# Tuning a minibinder against a DUF6575 domain-containing protein

The target is a DUF6575 domain-containing protein from unclassified Methanosarcinaceae.

Target sequence: MMNPVENIKIPNFQIFEKKADLIYYDGPLLSHLISPAGEDYIFYWVDVNEKYNKWIVFQTTPSQIEEYLNKKISLRQFMFDCLEGIAYSIDIDNNIDYHNVFAFNINTILPEYLPTEDSYHVFEVREYPARKKTDENVNYVRNEHEKIQQVREEDSDYRIENSDGEN

Starting binder: MLLEFRMPNGRTVRADDDGLYLSFEGREYFIPRSIITSRIEDLERHLDELMDDGSIPRRAARLIYRIIDSFNLR

Here is the predicted structure of the unmutated complex.
């Protein structure tokens, strides 16, 4: 059972910027996001019910990401190497609101969410462009993680004018 | 191979020599072993076809894909 760890500051995950999808099928399954402070985080989709998609989130380093992408460590090891041994559980609803957010020791992760020891990277990475120069007015931020969840559940972004108003 | 576990909300996953079985929201879905062990592109196409014809909901297809990948059933 993943027991909440007390006295851990929960990051404001909603303002993180997506940098890449490391695994993608019908939407993101494993994503690399950056905090406003430039910290690297991994979001791993692990479960779903009628209300929520469950993500396991953990802080990492550029070096560890490189090791995963170069197949030097498995996804299992990548998760166990999370900084401080701390991960986060997040439930995200269809309105892209975050629920049931808590920190837990990675060693207590449910076996159903933990990949096997040989879960090595074999996918193409989908990268997102960094925001640019001040002399180009690029006002949008792509958050494929949130848009993809909405689009795929409904298959309907262009059928329902702009449900993305929830993003 | 034999794999069996229960996810929250009464969902179960079982895999054997015939394939993978997922119990999801009151229905059971099956992916044959020959598809699971095929190339990743063939697995994706199979799941895409099932989603496109309404045989499997998207959420179940995504969960099946994650399970096959996470437990290295390919």

All structures and binding effects here are computed, and would need confirming by experiment.

## Mutant 1

The binder takes three substitutions: serine 23 to threonine, aspartate 69 to histidine and asparagine 72 to glycine. Ser23, on the third strand, has no lasting target contact. Asp69, on the third helix, rests against the target's Phe123, and Asn72, just beyond, hydrogen-bonds to the target's Asp118.

The complex is predicted to be tighter than with the starting binder, so this mutant becomes the incumbent, the design to beat. Thr23 stays off the interface, Gly72 loses the hydrogen bond, and His69 still meets Phe123. Histidine may suit an aromatic neighbour better than a carboxylate does, but the three effects cannot be separated.

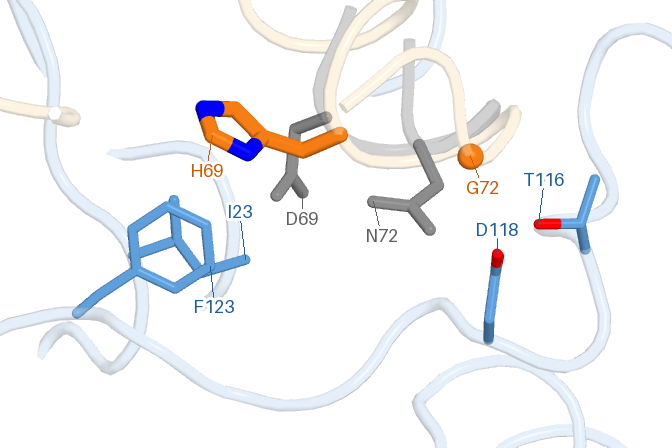
Aspartate 69 to histidine and asparagine 72 to glycine, with old side chains gray, new ones orange and the target's Ile23, Thr116, Asp118 and Phe123 blue. Throughout, dashed lines are the polar contacts of just the one model drawn; the text follows the consensus of the predictions, so the two can differ.

## Mutant 2

Next come proline 8 to arginine and arginine 62 to leucine. Pro8, on the first strand, touches the target's Glu112. Arg62, on the third helix, hydrogen-bonds to the target's backbone at Asp26 and Pro28 and leans on its Trp45.

Set against the incumbent, this variant is a stronger predicted binder, and both substitutions carry forward. Arg8 only grazes the target, while Leu62 nestles against its Tyr25 and Trp45. Hydrophobic contact with these rings may outweigh the lost hydrogen bonds, though either substitution could be responsible.

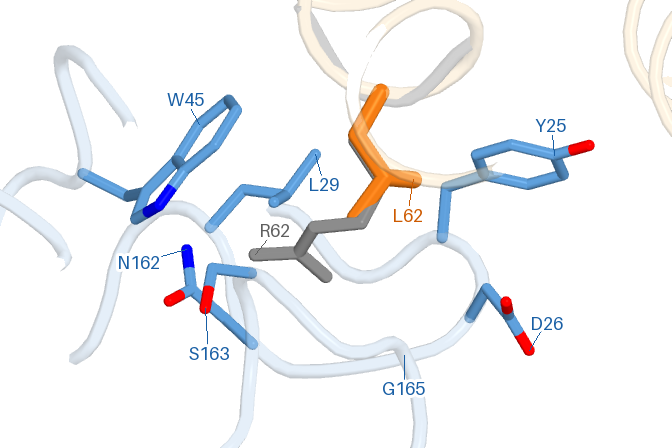
Arginine 62 to leucine, with the target's Tyr25, Asp26, Leu29 and Trp45.

## Mutant 3

On the second helix, Ile40 touches the target's Val122. The substitution is isoleucine 40 to glutamate.

This presumably makes the binder far inferior to the incumbent, which stays. The binder shifts position, and Glu40 finds no lasting partner. Losing a hydrophobic contact may contribute, but one contact hardly explains so large a change.

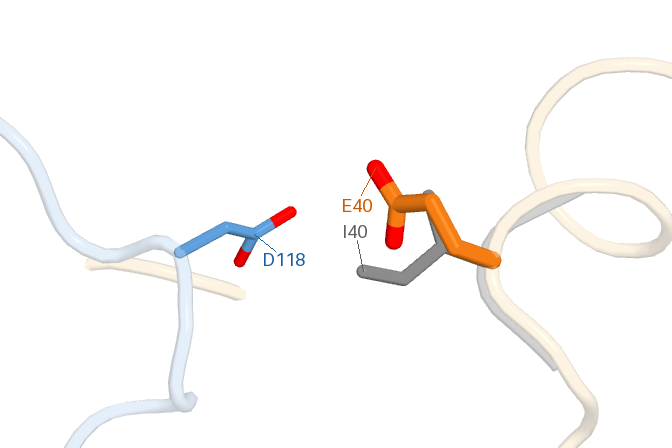
Isoleucine 40 to glutamate near the target's Asp118, with the incumbent overlaid on the new pose.

## Mutant 4

Arginine 58 to histidine alters a third-helix residue that forms a salt bridge with the target's Asp26 and hydrogen-bonds to its backbone.

This mutant is computed to bind much more weakly than the incumbent and is dropped. His58 keeps just a hydrogen bond to Asp26. Shorter and mostly uncharged, histidine probably cannot replace arginine's grip on this acidic loop.

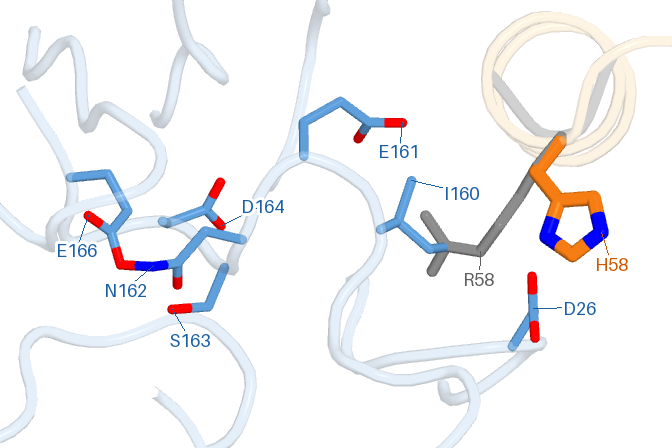
Arginine 58 to histidine, with the target's Asp26 and nearby residues including Asp164 and Glu166.

## Mutant 5

Serine 70 to alanine removes a hydroxyl from the third helix. Ser70 hydrogen-bonds to the target's Tyr44, touches its Pro115 and uses its own backbone to bond with the target's Thr116.

The substitution appears beneficial to predicted binding and joins the incumbent. Ala70 gives up the Tyr44 bond but keeps the rest. Alanine favors helices and is easier to bury than serine, which may more than repay that loss.

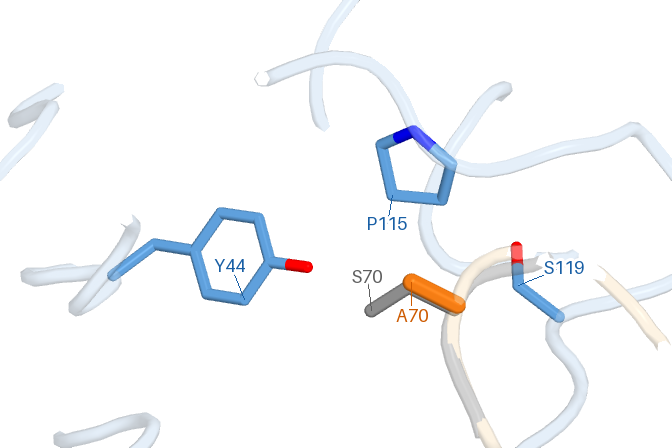
Serine 70 to alanine, with the target's Tyr44, Pro115 and Ser119.

## Mutant 6

Leucine 62 to arginine is paired with phenylalanine 71 to tyrosine. Leu62 contacts the target's Tyr25, Trp45 and Asn167, and Phe71, ending the third helix, its Glu112 and Thr116.

The modelled complex is likely looser than with the incumbent, so neither is kept. Both new side chains hydrogen-bond to the target's backbone, but the binder's Glu44 and Arg58 each lose a hydrogen bond. This fits a preference for leucine at 62, although Tyr71 could also be the cause.

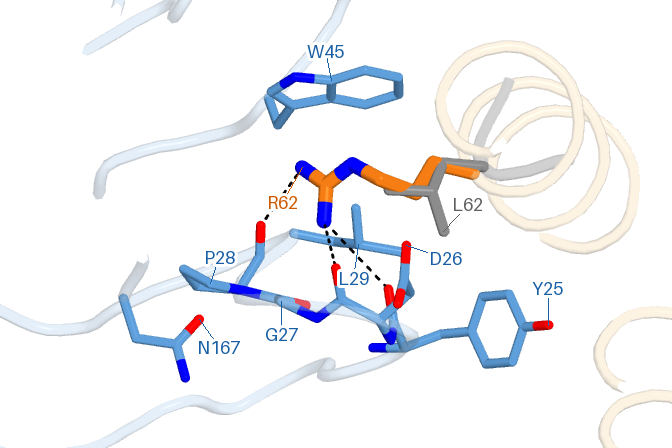
Leucine 62 to arginine, with the target's Tyr25, Asp26, Pro28 and Trp45.

## Mutant 7

Leu63, on the third helix, sits against the target's Trp45 and Val48. The substitution is leucine 63 to phenylalanine.

This variant is a much weaker predicted binder than the incumbent and is discarded. It cannot be placed reliably on the target, so its contacts are unknown. The rigid ring may be too bulky for the space leucine fills.

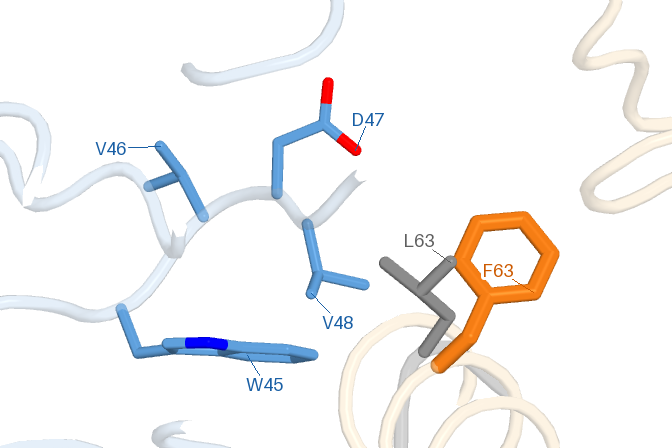
Leucine 63 to phenylalanine, overlaid on the incumbent's pose beside the target's Trp45 and Val48.

## Mutant 8

This mutant combines arginine 8 to glutamine with glutamate 44 to tyrosine. Arg8 now touches the target's Leu110. Glu44, on the second helix, lies against the target's Tyr25 and bonds to it through its own backbone.

The pair is expected to make the binder far inferior to the incumbent and is set aside. No dependable binding arrangement emerges. A new ring might crowd Tyr25, but neither substitution is tested alone.

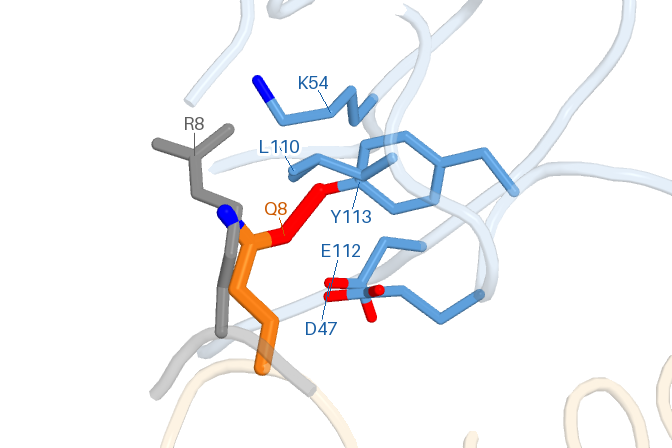
Arginine 8 to glutamine, with the target's Leu110, Glu112 and Tyr113.

## Mutant 9

The substitutions are isoleucine 56 to methionine, leucine 63 to phenylalanine and tyrosine 65 to isoleucine. Ile56 is a loop residue without lasting target contact. Leu63 meets the target's Trp45 and Val48, and Tyr65, on the same helix, its Tyr25, Leu29 and Phe123.

This mutant is computed to bind far more weakly than the incumbent, which remains. Its placement is uncertain. Phe63 alone does as much, so little can be inferred about the other two.

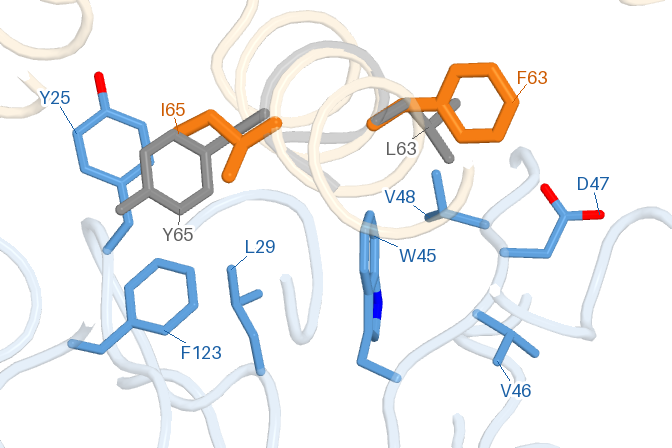
Tyrosine 65 to isoleucine and leucine 63 to phenylalanine, overlaid on the incumbent's pose by the target's Tyr25, Leu29, Trp45 and Phe123.

## Mutant 10

Isoleucine 40 to glutamate accompanies leucine 63 to phenylalanine. Ile40 now touches the target's Phe123, and Leu63 its Trp45 and Val48.

The combination appears highly detrimental to predicted binding and is dropped. Again there is no reliable placement, which Phe63 could explain by itself.

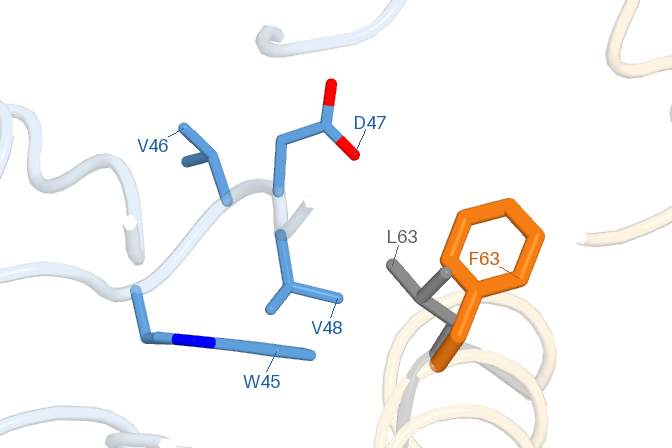
Leucine 63 to phenylalanine, overlaid on the incumbent's pose alongside the target's Trp45 to Val48.

## Mutant 11

Here isoleucine 40 to glutamate comes with arginine 66 to methionine. Ile40 contacts the target's Phe123. Arg66, on the third helix, lies along the target's Tyr44, Trp45 and Val46, hydrogen-bonding to Tyr44 and the Glu112 backbone.

The modelled complex is likely much looser than with the incumbent, which stays. Glu40 only brushes Phe123, and Met66 touches the target's Ile23, Leu29, Tyr44 and Trp45 without hydrogen bonds. Either loss could matter.

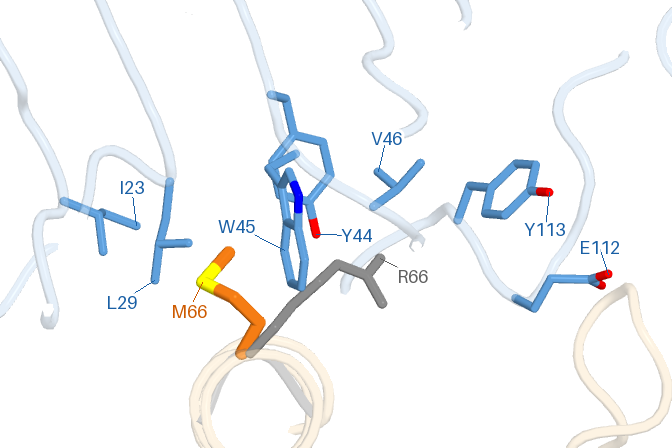
Arginine 66 to methionine, with the target's Ile23, Leu29, Tyr44, Trp45 and Glu112.

## Mutant 12

This mutant carries arginine 6 to phenylalanine, arginine 58 to threonine and phenylalanine 71 to methionine. Arg6, on the first strand, grazes the target's Glu112. Arg58 holds the target's Asp26, and Phe71 rests on its Glu112 and Thr116.

Against the incumbent, this is a far weaker predicted binder and is not kept. Its position on the target is unresolved. Given mutant 4, losing the salt bridge is a plausible cause, though not an isolated one.

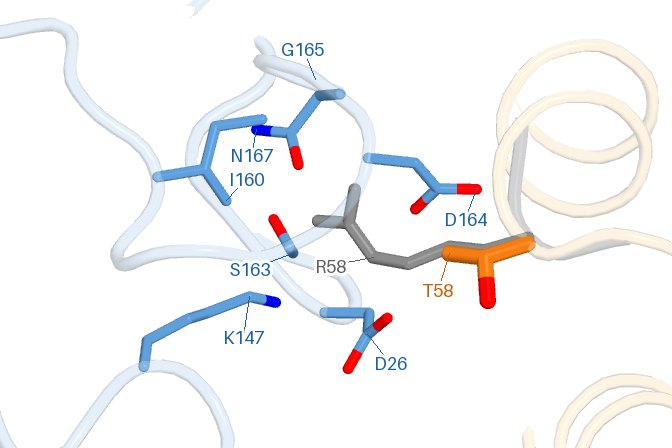
Arginine 58 to threonine, overlaid on the incumbent's pose near the target's Asp26 and Asp164.

## Mutant 13

Isoleucine 40 to glutamate is tried alone, now with Ala70 in place and Ile40 against the target's Phe123.

This presumably leaves the binder on par with the incumbent, which is retained. Glu40 skims Phe123, and the binder's Glu44 loses its backbone hydrogen bond. The contacts do not explain the contrast with mutant 3, so the need for isoleucine here is uncertain.

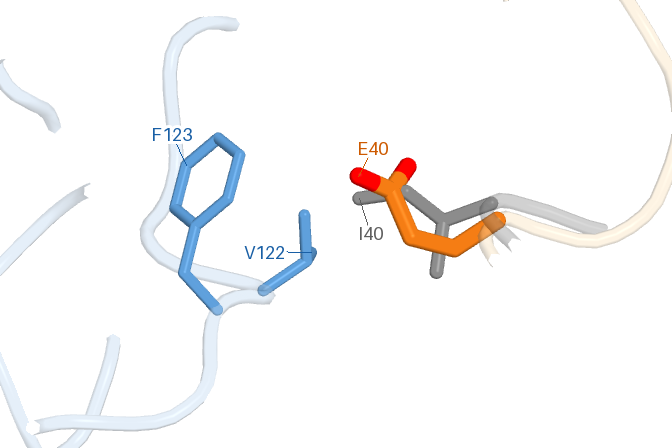
Isoleucine 40 to glutamate, with the target's Val122 and Phe123.

## Mutant 14

Arginine 66 to methionine is now the only substitution, replacing the side chain that links the target's Tyr44 and Glu112 backbone.

This mutant is computed to bind more weakly than the incumbent and is dropped. Met66 makes the same contacts as in mutant 11, though the predicted loss is smaller. Methionine can mimic arginine's hydrocarbon stem, but this site seems to want the hydrogen-bonding tip too.

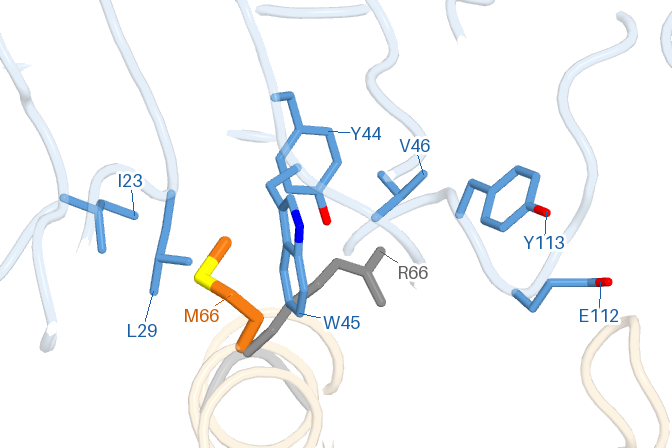
Arginine 66 to methionine, among the target's Ile23, Leu29, Tyr44, Val46 and Glu112.

## Mutant 15

Tyrosine 65 to isoleucine, by itself, replaces the ring that touches the target's Tyr25, Leu29 and Phe123.

It appears severely detrimental to predicted binding, and the incumbent stays. No trustworthy placement is found. Isoleucine is probably too small to span this aromatic and aliphatic patch.

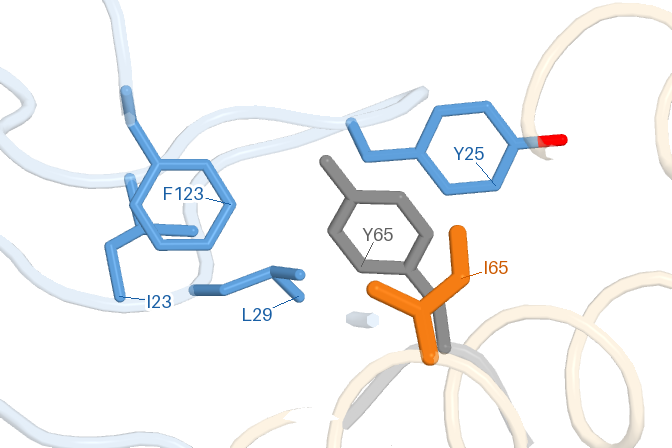
Tyrosine 65 to isoleucine, overlaid on the incumbent's pose by the target's Ile23, Tyr25, Leu29 and Phe123.

## Mutant 16

Leucine 62 to arginine joins tyrosine 65 to isoleucine. Both old residues touch the target's Tyr25, with Leu62 also reaching its Trp45 and Tyr65 its Leu29 and Phe123.

The modelled complex is likely far looser than with the incumbent, so both are discarded. The binder moves, neither new residue keeps a lasting contact, and its Arg58 loses the salt bridge. Ile65 alone could account for the result.

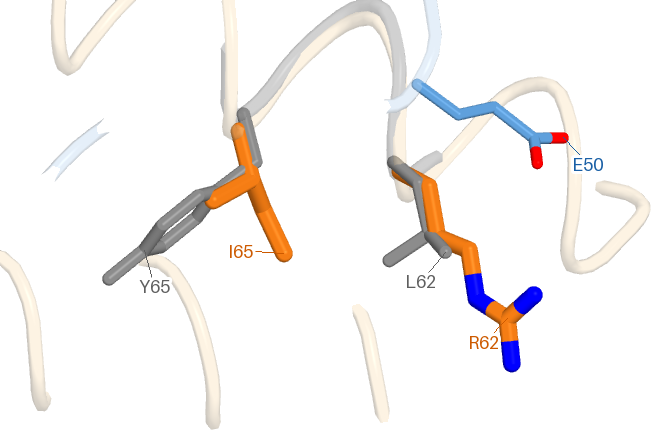
Leucine 62 to arginine and tyrosine 65 to isoleucine, with the incumbent overlaid on the new pose and the target's Glu50 drawn.

## Mutant 17

Tyrosine 65 to leucine offers the target's Tyr25, Leu29 and Phe123 a side chain better suited to helices than isoleucine.

This variant is a much weaker predicted binder than the incumbent and is dropped. Its placement is also unreliable. Hydrophobicity alone seems insufficient, and tyrosine's size and flat ring probably matter.

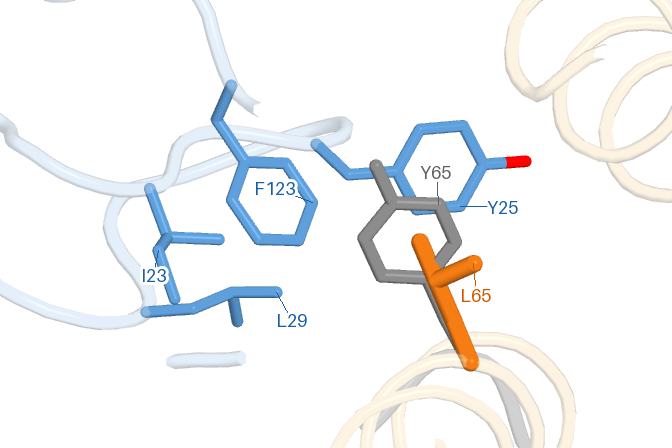
Tyrosine 65 to leucine, overlaid on the incumbent's pose by the target's Ile23, Tyr25, Leu29 and Phe123.

## The resulting design

The best design is mutant 5, which differs from the start by Arg8, Thr23, Leu62, His69, Ala70 and Gly72. It is predicted to bind far better, with a confidently modelled interface.

Final binder: MLLEFRMRNGRTVRADDDGLYLTFEGREYFIPRSIITSRIEDLERHLDELMDDGSIPRRAALLIYRIIHAFGLR

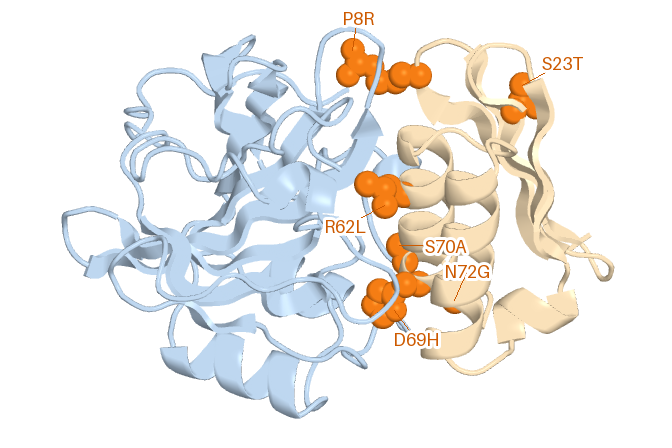
The whole final complex, with the target pale blue, the binder pale orange and the substituted side chains as orange spheres.

## What this target wants

The binder's third helix carries most of the modelled interface. The predictions favor arginine at 58 for the target's Asp26, leucine at 63 against its Trp45 and Val48, and tyrosine at 65 across its Tyr25, Leu29 and Phe123. They also favor arginine at 66 to hydrogen-bond with the target's Tyr44 and Glu112 backbone, and a small, nonpolar alanine at 70 beside its Pro115. Leucine at 62 and histidine at 69 look suitable, but arrive only alongside other substitutions.

In support, the binder's Glu44, Leu47, Asp48 and Met51 surround the target's Tyr25, and its Arg11 pairs with the target's Asp47. Isoleucine is the safer choice at 40, though the evidence is mixed.

The predictions argue against removing the charge at 58, putting phenylalanine at 63, shrinking 65 to an aliphatic residue, or trading the hydrogen bonds at 66 for hydrophobic contact alone.